The binder, a nanobody, covered a patch of strands and loops on a lipoprotein from Gammaproteobacteria. Much of this surface was aromatic or aliphatic, with charged side chains and exposed backbone offering polar partners.

Target sequence: MKKLLAVCVIGLASFLSGCGDDGIYGSYVNKQYGVKLDVQKDVIKFRDSVFTVKEWDESKKPVYIARTQNKDLGSWTFKIEKVKQGVVYQGAVFEKD

Starting nanobody: QWQLVESGGGLVQAGGSLRLSCTASGFDSSGATMGWYRQTAGNEREWVAFIDPDGQPNYADSVEGRFTISRDNAKNTVYLQMNSLKPEDTAVYYCAAARFDYRLLMIERYWGQGTPVTVSS

A model of the two together, with the target as the first chain:
């Protein structure tokens, strides 16, 4: 298990905004289709694919932007909006699991 | 039917340049991440450069500063400008696209046939 808190501390410019706020991190599911979205500091899992997070842009909250890499896709950008019941991704609601 | 058609590969001397093109047929580049992989004999494909729908490029470390990816949405085409080419850049270059399918909530992936690039020393 990686020490996500240590990474946030190293990124000192926004210590309070990222490290103490786990508002986006979590496991989510779209109940209509049974599609899972798992959001972690270093990795995002969507359906059966795993994406290594290279960079978070949290400057536009409640929208969080992750620039990621995946062995099969090369790069992929996740734009995820935090909402009361979970998150919205690509216009679909994923509820906190 | 989706098709990705690459062009622009060939033989070039080290230090030279090539520009690869990839045109989607039956594909609107709006909303898609598009880019390039390359593969040498006996090795797995490695990603080279990708450009997301809002025009943000991403490069593999081995090509950053030498290669430039761009897109022309009116032509449904992505370009890879390869400068300062090295013999190590010799490979088959594959165009690739990935787009989100809202009906299935999944990322769909597409590949071209590949265009060979040979960089002689």
């Amino acid at each position: 298990m990686k020490k996500l808190l240590a990474v946030c501390v190293i990124g000192l410019a926004s210590f309070l905004s990222g490290c103490g706020d786990d508002g986006i991190y979590g496991s989510y599911v779209n109940k209509q289709y049974g599609v899972k979205l798992d959001v972690q500091k270093d990795v995002i899992k969507f359906r059966d694919s795993v994406f290594t997070v290279k960079e978070w842009d949290e400057s536009k909250k409640p929208v969080y932007i992750a620039r990621t890499q995946n062995k099969d896709l090369g790069s992929w950008t996740f734009k995820i909006e935090k909402v009361k019941q979970g998150v919205v991704y690509q216009g679909a609601v994923f509820e906190k699991d | 039917q989706w098709q990705l058609v690459e062009s622009g590969g060939g033989l070039v001397q080290a230090g030279g340049s090539l520009r690869l093109s990839c045109t989607a047929s039956g594909f609107d580049s709006s909303g898609a991440t598009m880019g390039w992989y390359r593969q040498t004999a006996g090795n797995e494909r490695e990603w080279v450069a990708f450009i997301d729908p809002d025009g943000q490029p991403n490069y593999a470390d081995s090509v950053e500063g030498r290669f430039t990816i761009s897109r022309d949405n009116a032509k449904n085409t992505v370009y890879l400008q390869m400068n300062s080419l090295k013999p190590e850049d010799t490979a088959v270059y594959y165009c690739a696209a990935a787009r989100f399918d809202y009906r299935l909530l999944m990322i769909e992936r597409y590949w071209g046939q590949g265009t060979p690039v040979t960089v002689s020393s």

The structures and binding effects described here may be plausible, but all were computed and none measured. Each variant was built on the current lead, initially the starting nanobody, and compared with it. Replacements always refer to the binder.

## Variant 1: F50→Y, D52→T, R103→Y

In CDR2, F50 lay against target L73 and G74, while D52 formed a salt bridge with target R67 and a hydrogen bond with T77. R103, in CDR3, grazed target Y33. The replacements were predicted to weaken binding greatly. No reliable pose emerged, so contacts could not explain the loss.

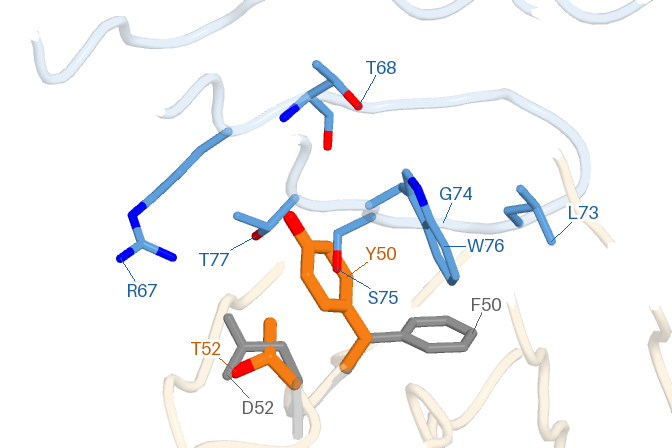
F50→Y and D52→T overlaid on the earlier pose near target R67, L73, G74 and T77, with old side chains gray, new ones orange and target residues blue. Dashes in these pictures mark polar contacts in a single prediction; the discussion ignores those that don't recur across predictions.

## Variant 2: D52→E, Q56→Y

Both CDR2 residues touched target R67, and D52 also bonded to target T77. This variant came out ahead in the prediction and became the current lead. E52 gave up the salt bridge but hydrogen-bonded to target S75 and T77 and touched W76. Y56 rested on target R67, and binder D54 switched its salt bridge from target K79 to R67. Glutamate's reach and tyrosine's broad face may both have helped.

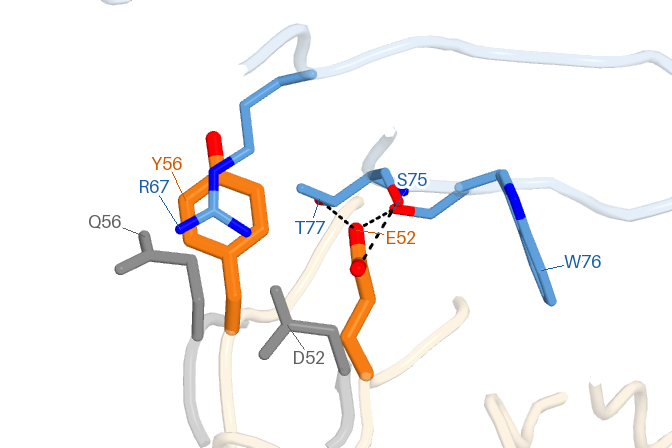
D52→E and Q56→Y with target R67, S75, W76 and T77.

## Variant 3: N58→V

N58, in CDR2, hydrogen-bonded to target Q69 and touched S75. Predicted binding hardly moved, and the lead stayed. Valine kept only the S75 contact, suggesting that the hydrogen bond contributed little.

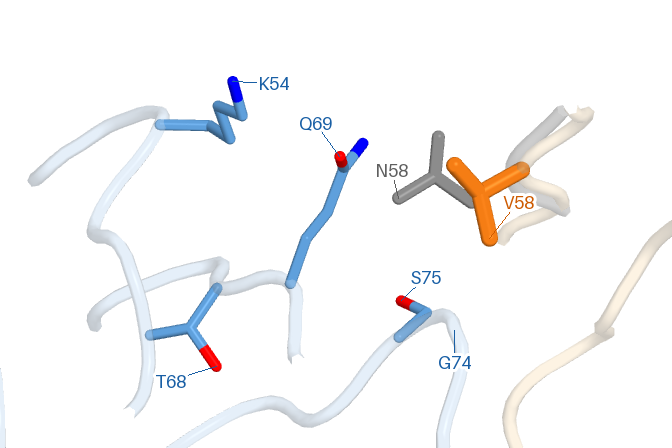
N58→V beside target Q69, G74 and S75.

## Variant 4: D54→N, F100→Y

D54 in CDR2 paired with target R67, and F100 in CDR3 sat against target F46, Y89 and Q90. The variant scored below the current lead. N54 had no lasting contact, while Y100 kept the ring's partners and added target W76. Losing the charge pair could have been responsible, as could placing a hydroxyl among aromatic rings.

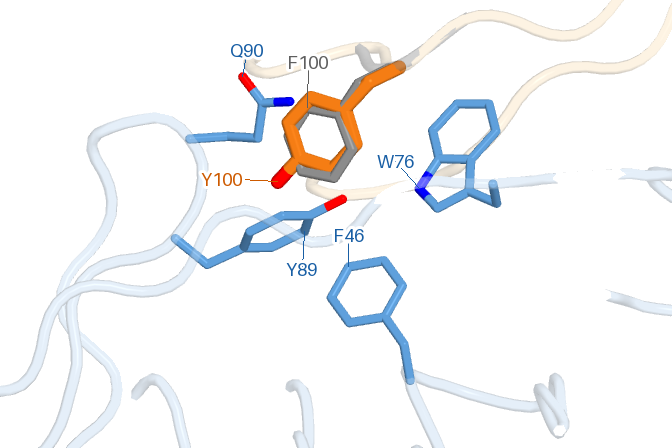
F100→Y among target F46, W76, Y89 and Q90.

## Variant 5: D54→S, F100→Y

Serine now replaced the aspartate facing target R67, alongside the same change at the aromatic patch. This pair was also predicted to diminish binding. S54 found no steady partner, and Y100 behaved as before. Because both variants removed the charge and added the hydroxyl, the two effects could not be separated.

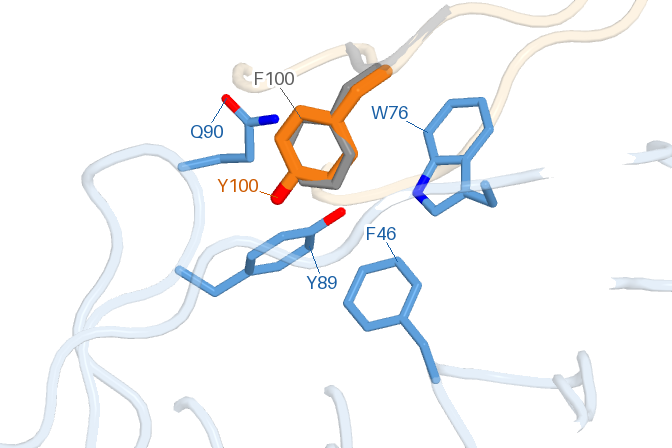
F100→Y with target F46, W76, Y89 and Q90.

## Variant 6: T33→N, N58→V, R103→A

T33, in CDR1, touched target W76, N58 met target Q69 and S75, and the backbone of R103 bonded to target Y33. The variant scored about level with the current lead and was not kept. N33 added a bond to the target S75 backbone, V58 lost target Q69, and A103 only brushed target Y33. Small gains and losses may have cancelled.

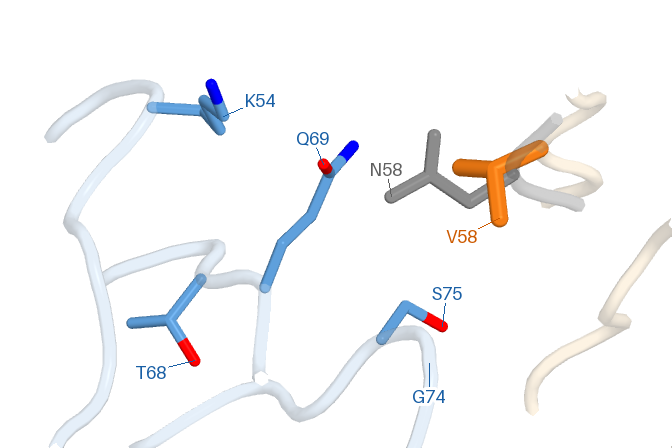
N58→V near target Q69, G74 and S75.

## Variant 7: N58→V, Y102→R, R103→A

N58 contacted target Q69 and S75. In CDR3, Y102 scarcely reached target Q90, and R103 bonded through its backbone to target Y33. Together the replacements were predicted to strengthen binding, and all three entered the lead. R102 lay against target Q90 and hydrogen-bonded to it, V58 touched target S75, and A103 kept the backbone bond, which needs no long side chain. R102 seemed the likeliest contributor, though it was never tested alone.

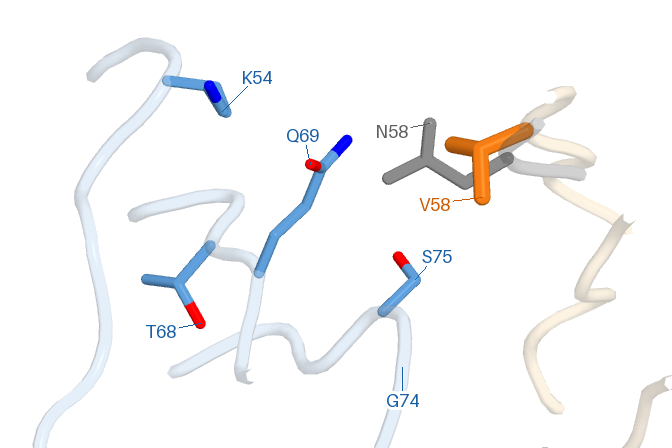
N58→V with target Q69, G74 and S75.

## Variant 8: T33→D, L105→V

T33 rested on target W76. L105, in CDR3, nestled among target N30, Y33, V35 and A92, its backbone bonded to target R47. The variant fell far behind in the prediction. It gave no trustworthy pose, so any penalty from a charge beside tryptophan or a shorter side chain in the pocket remained conjecture.

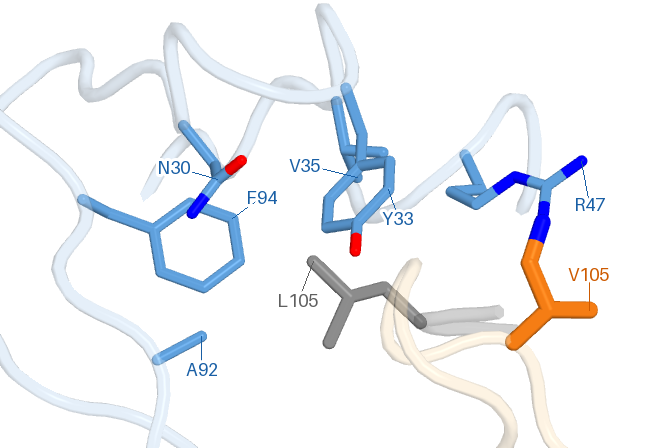
L105→V among target N30, Y33, V35 and A92.

## Variant 9: F50→L, L104→I, L105→S

F50 touched target G74, the backbones of both CDR3 leucines bonded to target R47, and L105 filled its pocket. Binding was predicted to weaken sharply. Again there was no dependable pose to explain why, although a small polar serine would plausibly suit that largely hydrophobic pocket poorly.

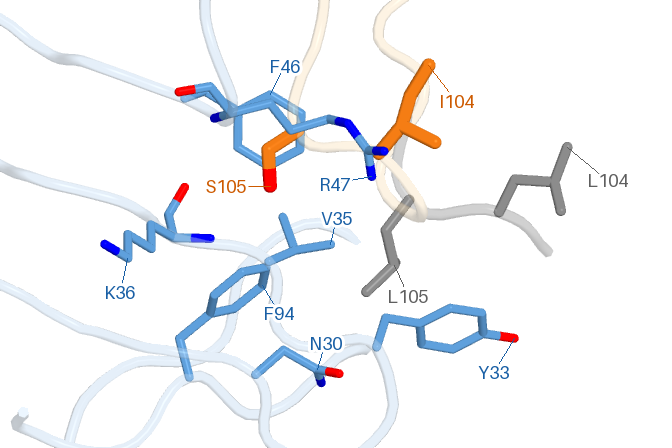
L105→S and L104→I overlaid on the earlier pose near target N30, Y33, V35 and R47.

## Variant 10: T33→Q, I107→W

T33 touched target W76, and I107, in CDR3, sat among target F46, F51, L73 and W76. This variant scored far below the current lead. Yet Q33 added bonds to the target backbone at L73 and S75, and W107 additionally reached target F78. The contacts did not explain the drop; the bulky indole may have crowded the site.

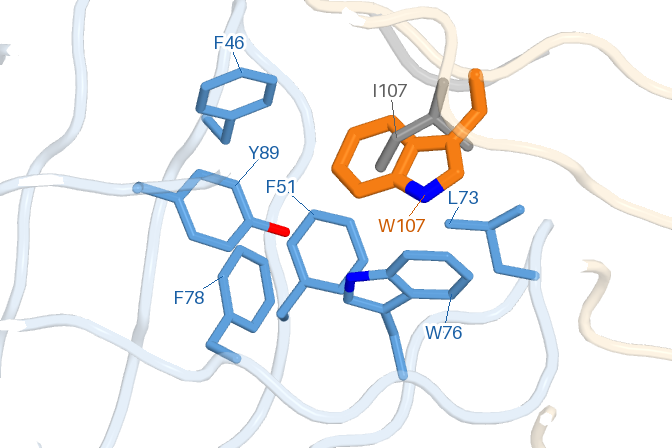
I107→W among target F46, F51, L73, W76 and F78.

## Variant 11: M106→R

M106, in CDR3, lay along target R47. The prediction was essentially unchanged, and methionine stayed. Arginine made the same contact despite the like charges, perhaps because its aliphatic stem did the packing.

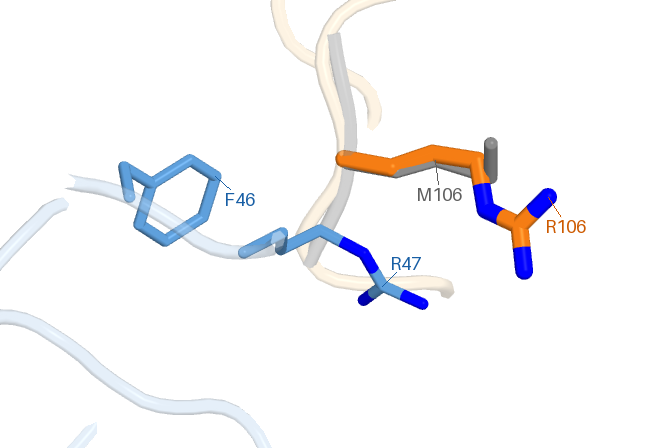
M106→R beside target F46 and R47.

## Variant 12: F100→L, L105→E, I107→W

F100 and I107 shared the aromatic cluster around target F46 and W76, while L105 occupied the pocket by target V35. The combination was predicted to diminish binding severely. L100 retained only target F46, and E105 only its backbone bond, although W107 stayed in the cluster and bonded to the target F46 backbone. Lost hydrophobic packing was a likely cause, with no single replacement isolated.

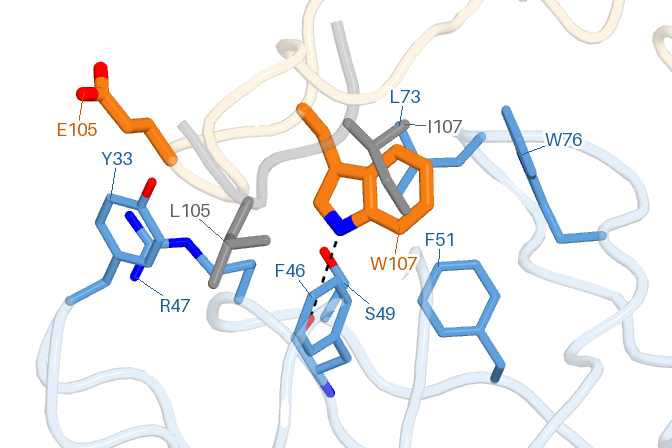
I107→W and L105→E with target Y33, F46, R47, F51 and W76.

## Variant 13: R99→K

R99, in CDR3, only skimmed target W76. The variant came out roughly even in the prediction and was not adopted. Lysine was equally peripheral, which probably explained the indifference.

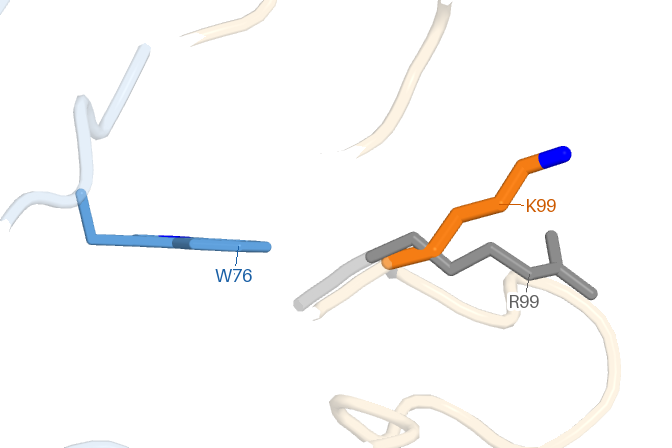
R99→K near target W76.

## Variant 14: A98→W, R109→H

In CDR3, A98 touched target W76, while R109 held target D72 by a salt bridge and a bond to its backbone, and leaned on L73. The pair came out far behind in the prediction. W98 touched target L73 and W76, H109 kept only L73, and binder E52 lost some contacts. Releasing D72, crowding by tryptophan, or both could have accounted for the result.

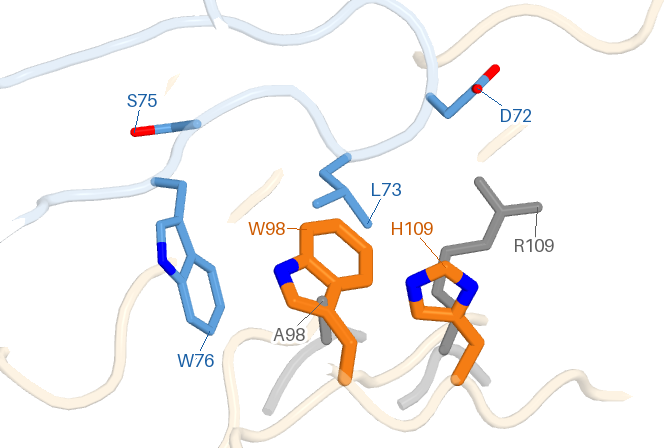
A98→W and R109→H with target D72, L73, S75 and W76.

## Variant 15: A98→V

A98 offered only a methyl side chain to target W76. Its replacement was predicted to boost binding, and this variant became the current lead. V98 touched both target L73 and W76. Neighboring contacts shifted too: binder W47 gained target L73 and a bond to the N70 backbone, while binder I107 lost L73. A modest increase in hydrophobic bulk probably filled spare room.

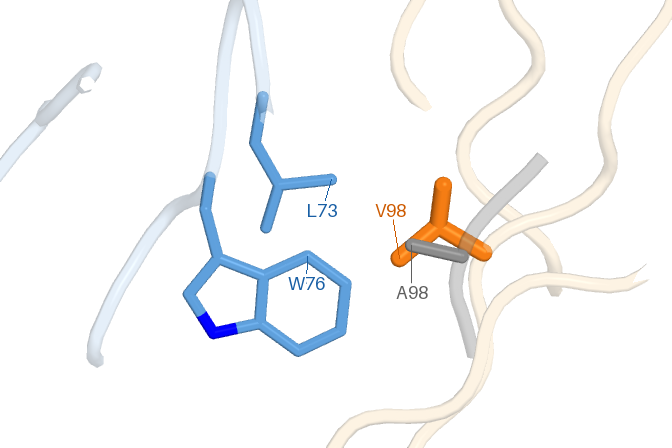
A98→V beside target L73 and W76.

## Variant 16: L105→V, I107→Y

L105 contacted target N30, Y33, V35 and A92, and I107 met target F46, F51 and W76. The variant scored far below the current lead. V105 exchanged target N30 for F46 and F94, Y107 hydrogen-bonded to target Y89, and binder W47 lost its hold on the target loop. The altered shapes may have seated the binder less well despite the new contacts.

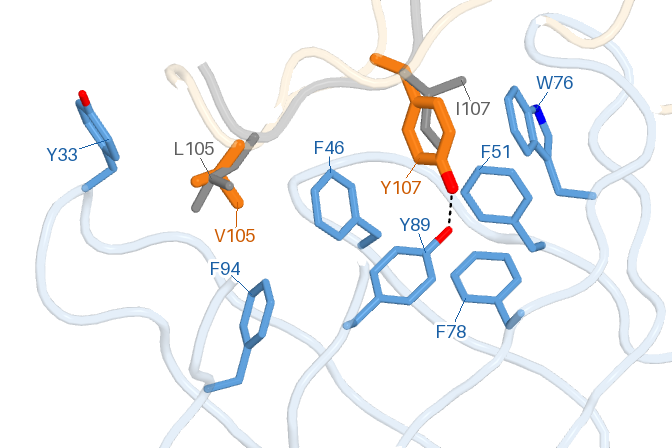
L105→V and I107→Y with target Y33, F46, F51, W76, Y89 and F94.

## Variant 17: Y56→D, L105→M, M106→L

Y56 lay against target R67, L105 sat in its pocket, and M106 touched target R47. These replacements were predicted to weaken binding greatly. D56 made no stable contact despite the opposite charge of R67, M105 traded target N30 for F46, and L106 kept target R47. The missing ring or the altered pocket fit may have been responsible.

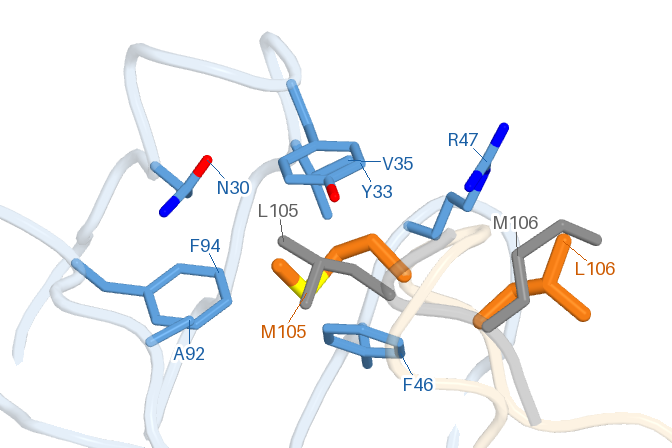
L105→M and M106→L with target N30, Y33, V35, F46 and R47.

## The resulting design

The best design was variant 15, which carried D52→E, Q56→Y, N58→V, A98→V, Y102→R and R103→A. It scored far above the starting nanobody, with a confidently predicted interface.

Final sequence: QWQLVESGGGLVQAGGSLRLSCTASGFDSSGATMGWYRQTAGNEREWVAFIEPDGYPVYADSVEGRFTISRDNAKNTVYLQMNSLKPEDTAVYYCAAVRFDRALLMIERYWGQGTPVTVSS

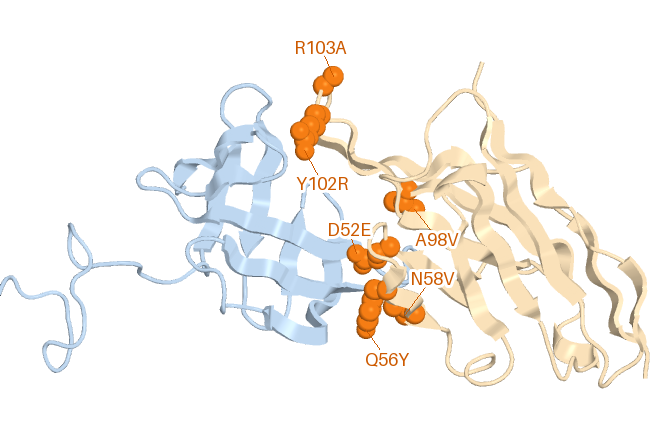
The whole final complex, with the target pale blue, the binder pale orange and side chains that differ from the start as orange spheres.

The predictions favored a hydrophobic CDR3 core, with F100 and I107 against the target's aromatic cluster, L105 in the neighboring pocket, and valine at 98, the only gain traced to a single replacement. Around it, they favored binder E52 bonding to target S75 and T77, Y56 lying on target R67, and R102 reaching target Q90. Binder Y37, W47, F50 and R109 held the target loop around D72 and L73, while binder positions 103 to 105 supplied backbone hydrogen bonds. Positions 58, 99 and 106 tolerated the single replacements tried.

The predictions argued against combinations that replaced binder L105 or F50, put a large aromatic residue at 107, paired tryptophan at 98 with histidine at 109, or neutralized D54 while adding a hydroxyl to F100. Those warnings all came from grouped replacements, so individual blame stayed uncertain. Overall, this target appeared to reward closely fitting hydrophobic side chains with well-placed polar neighbors more than sheer bulk or extra contacts.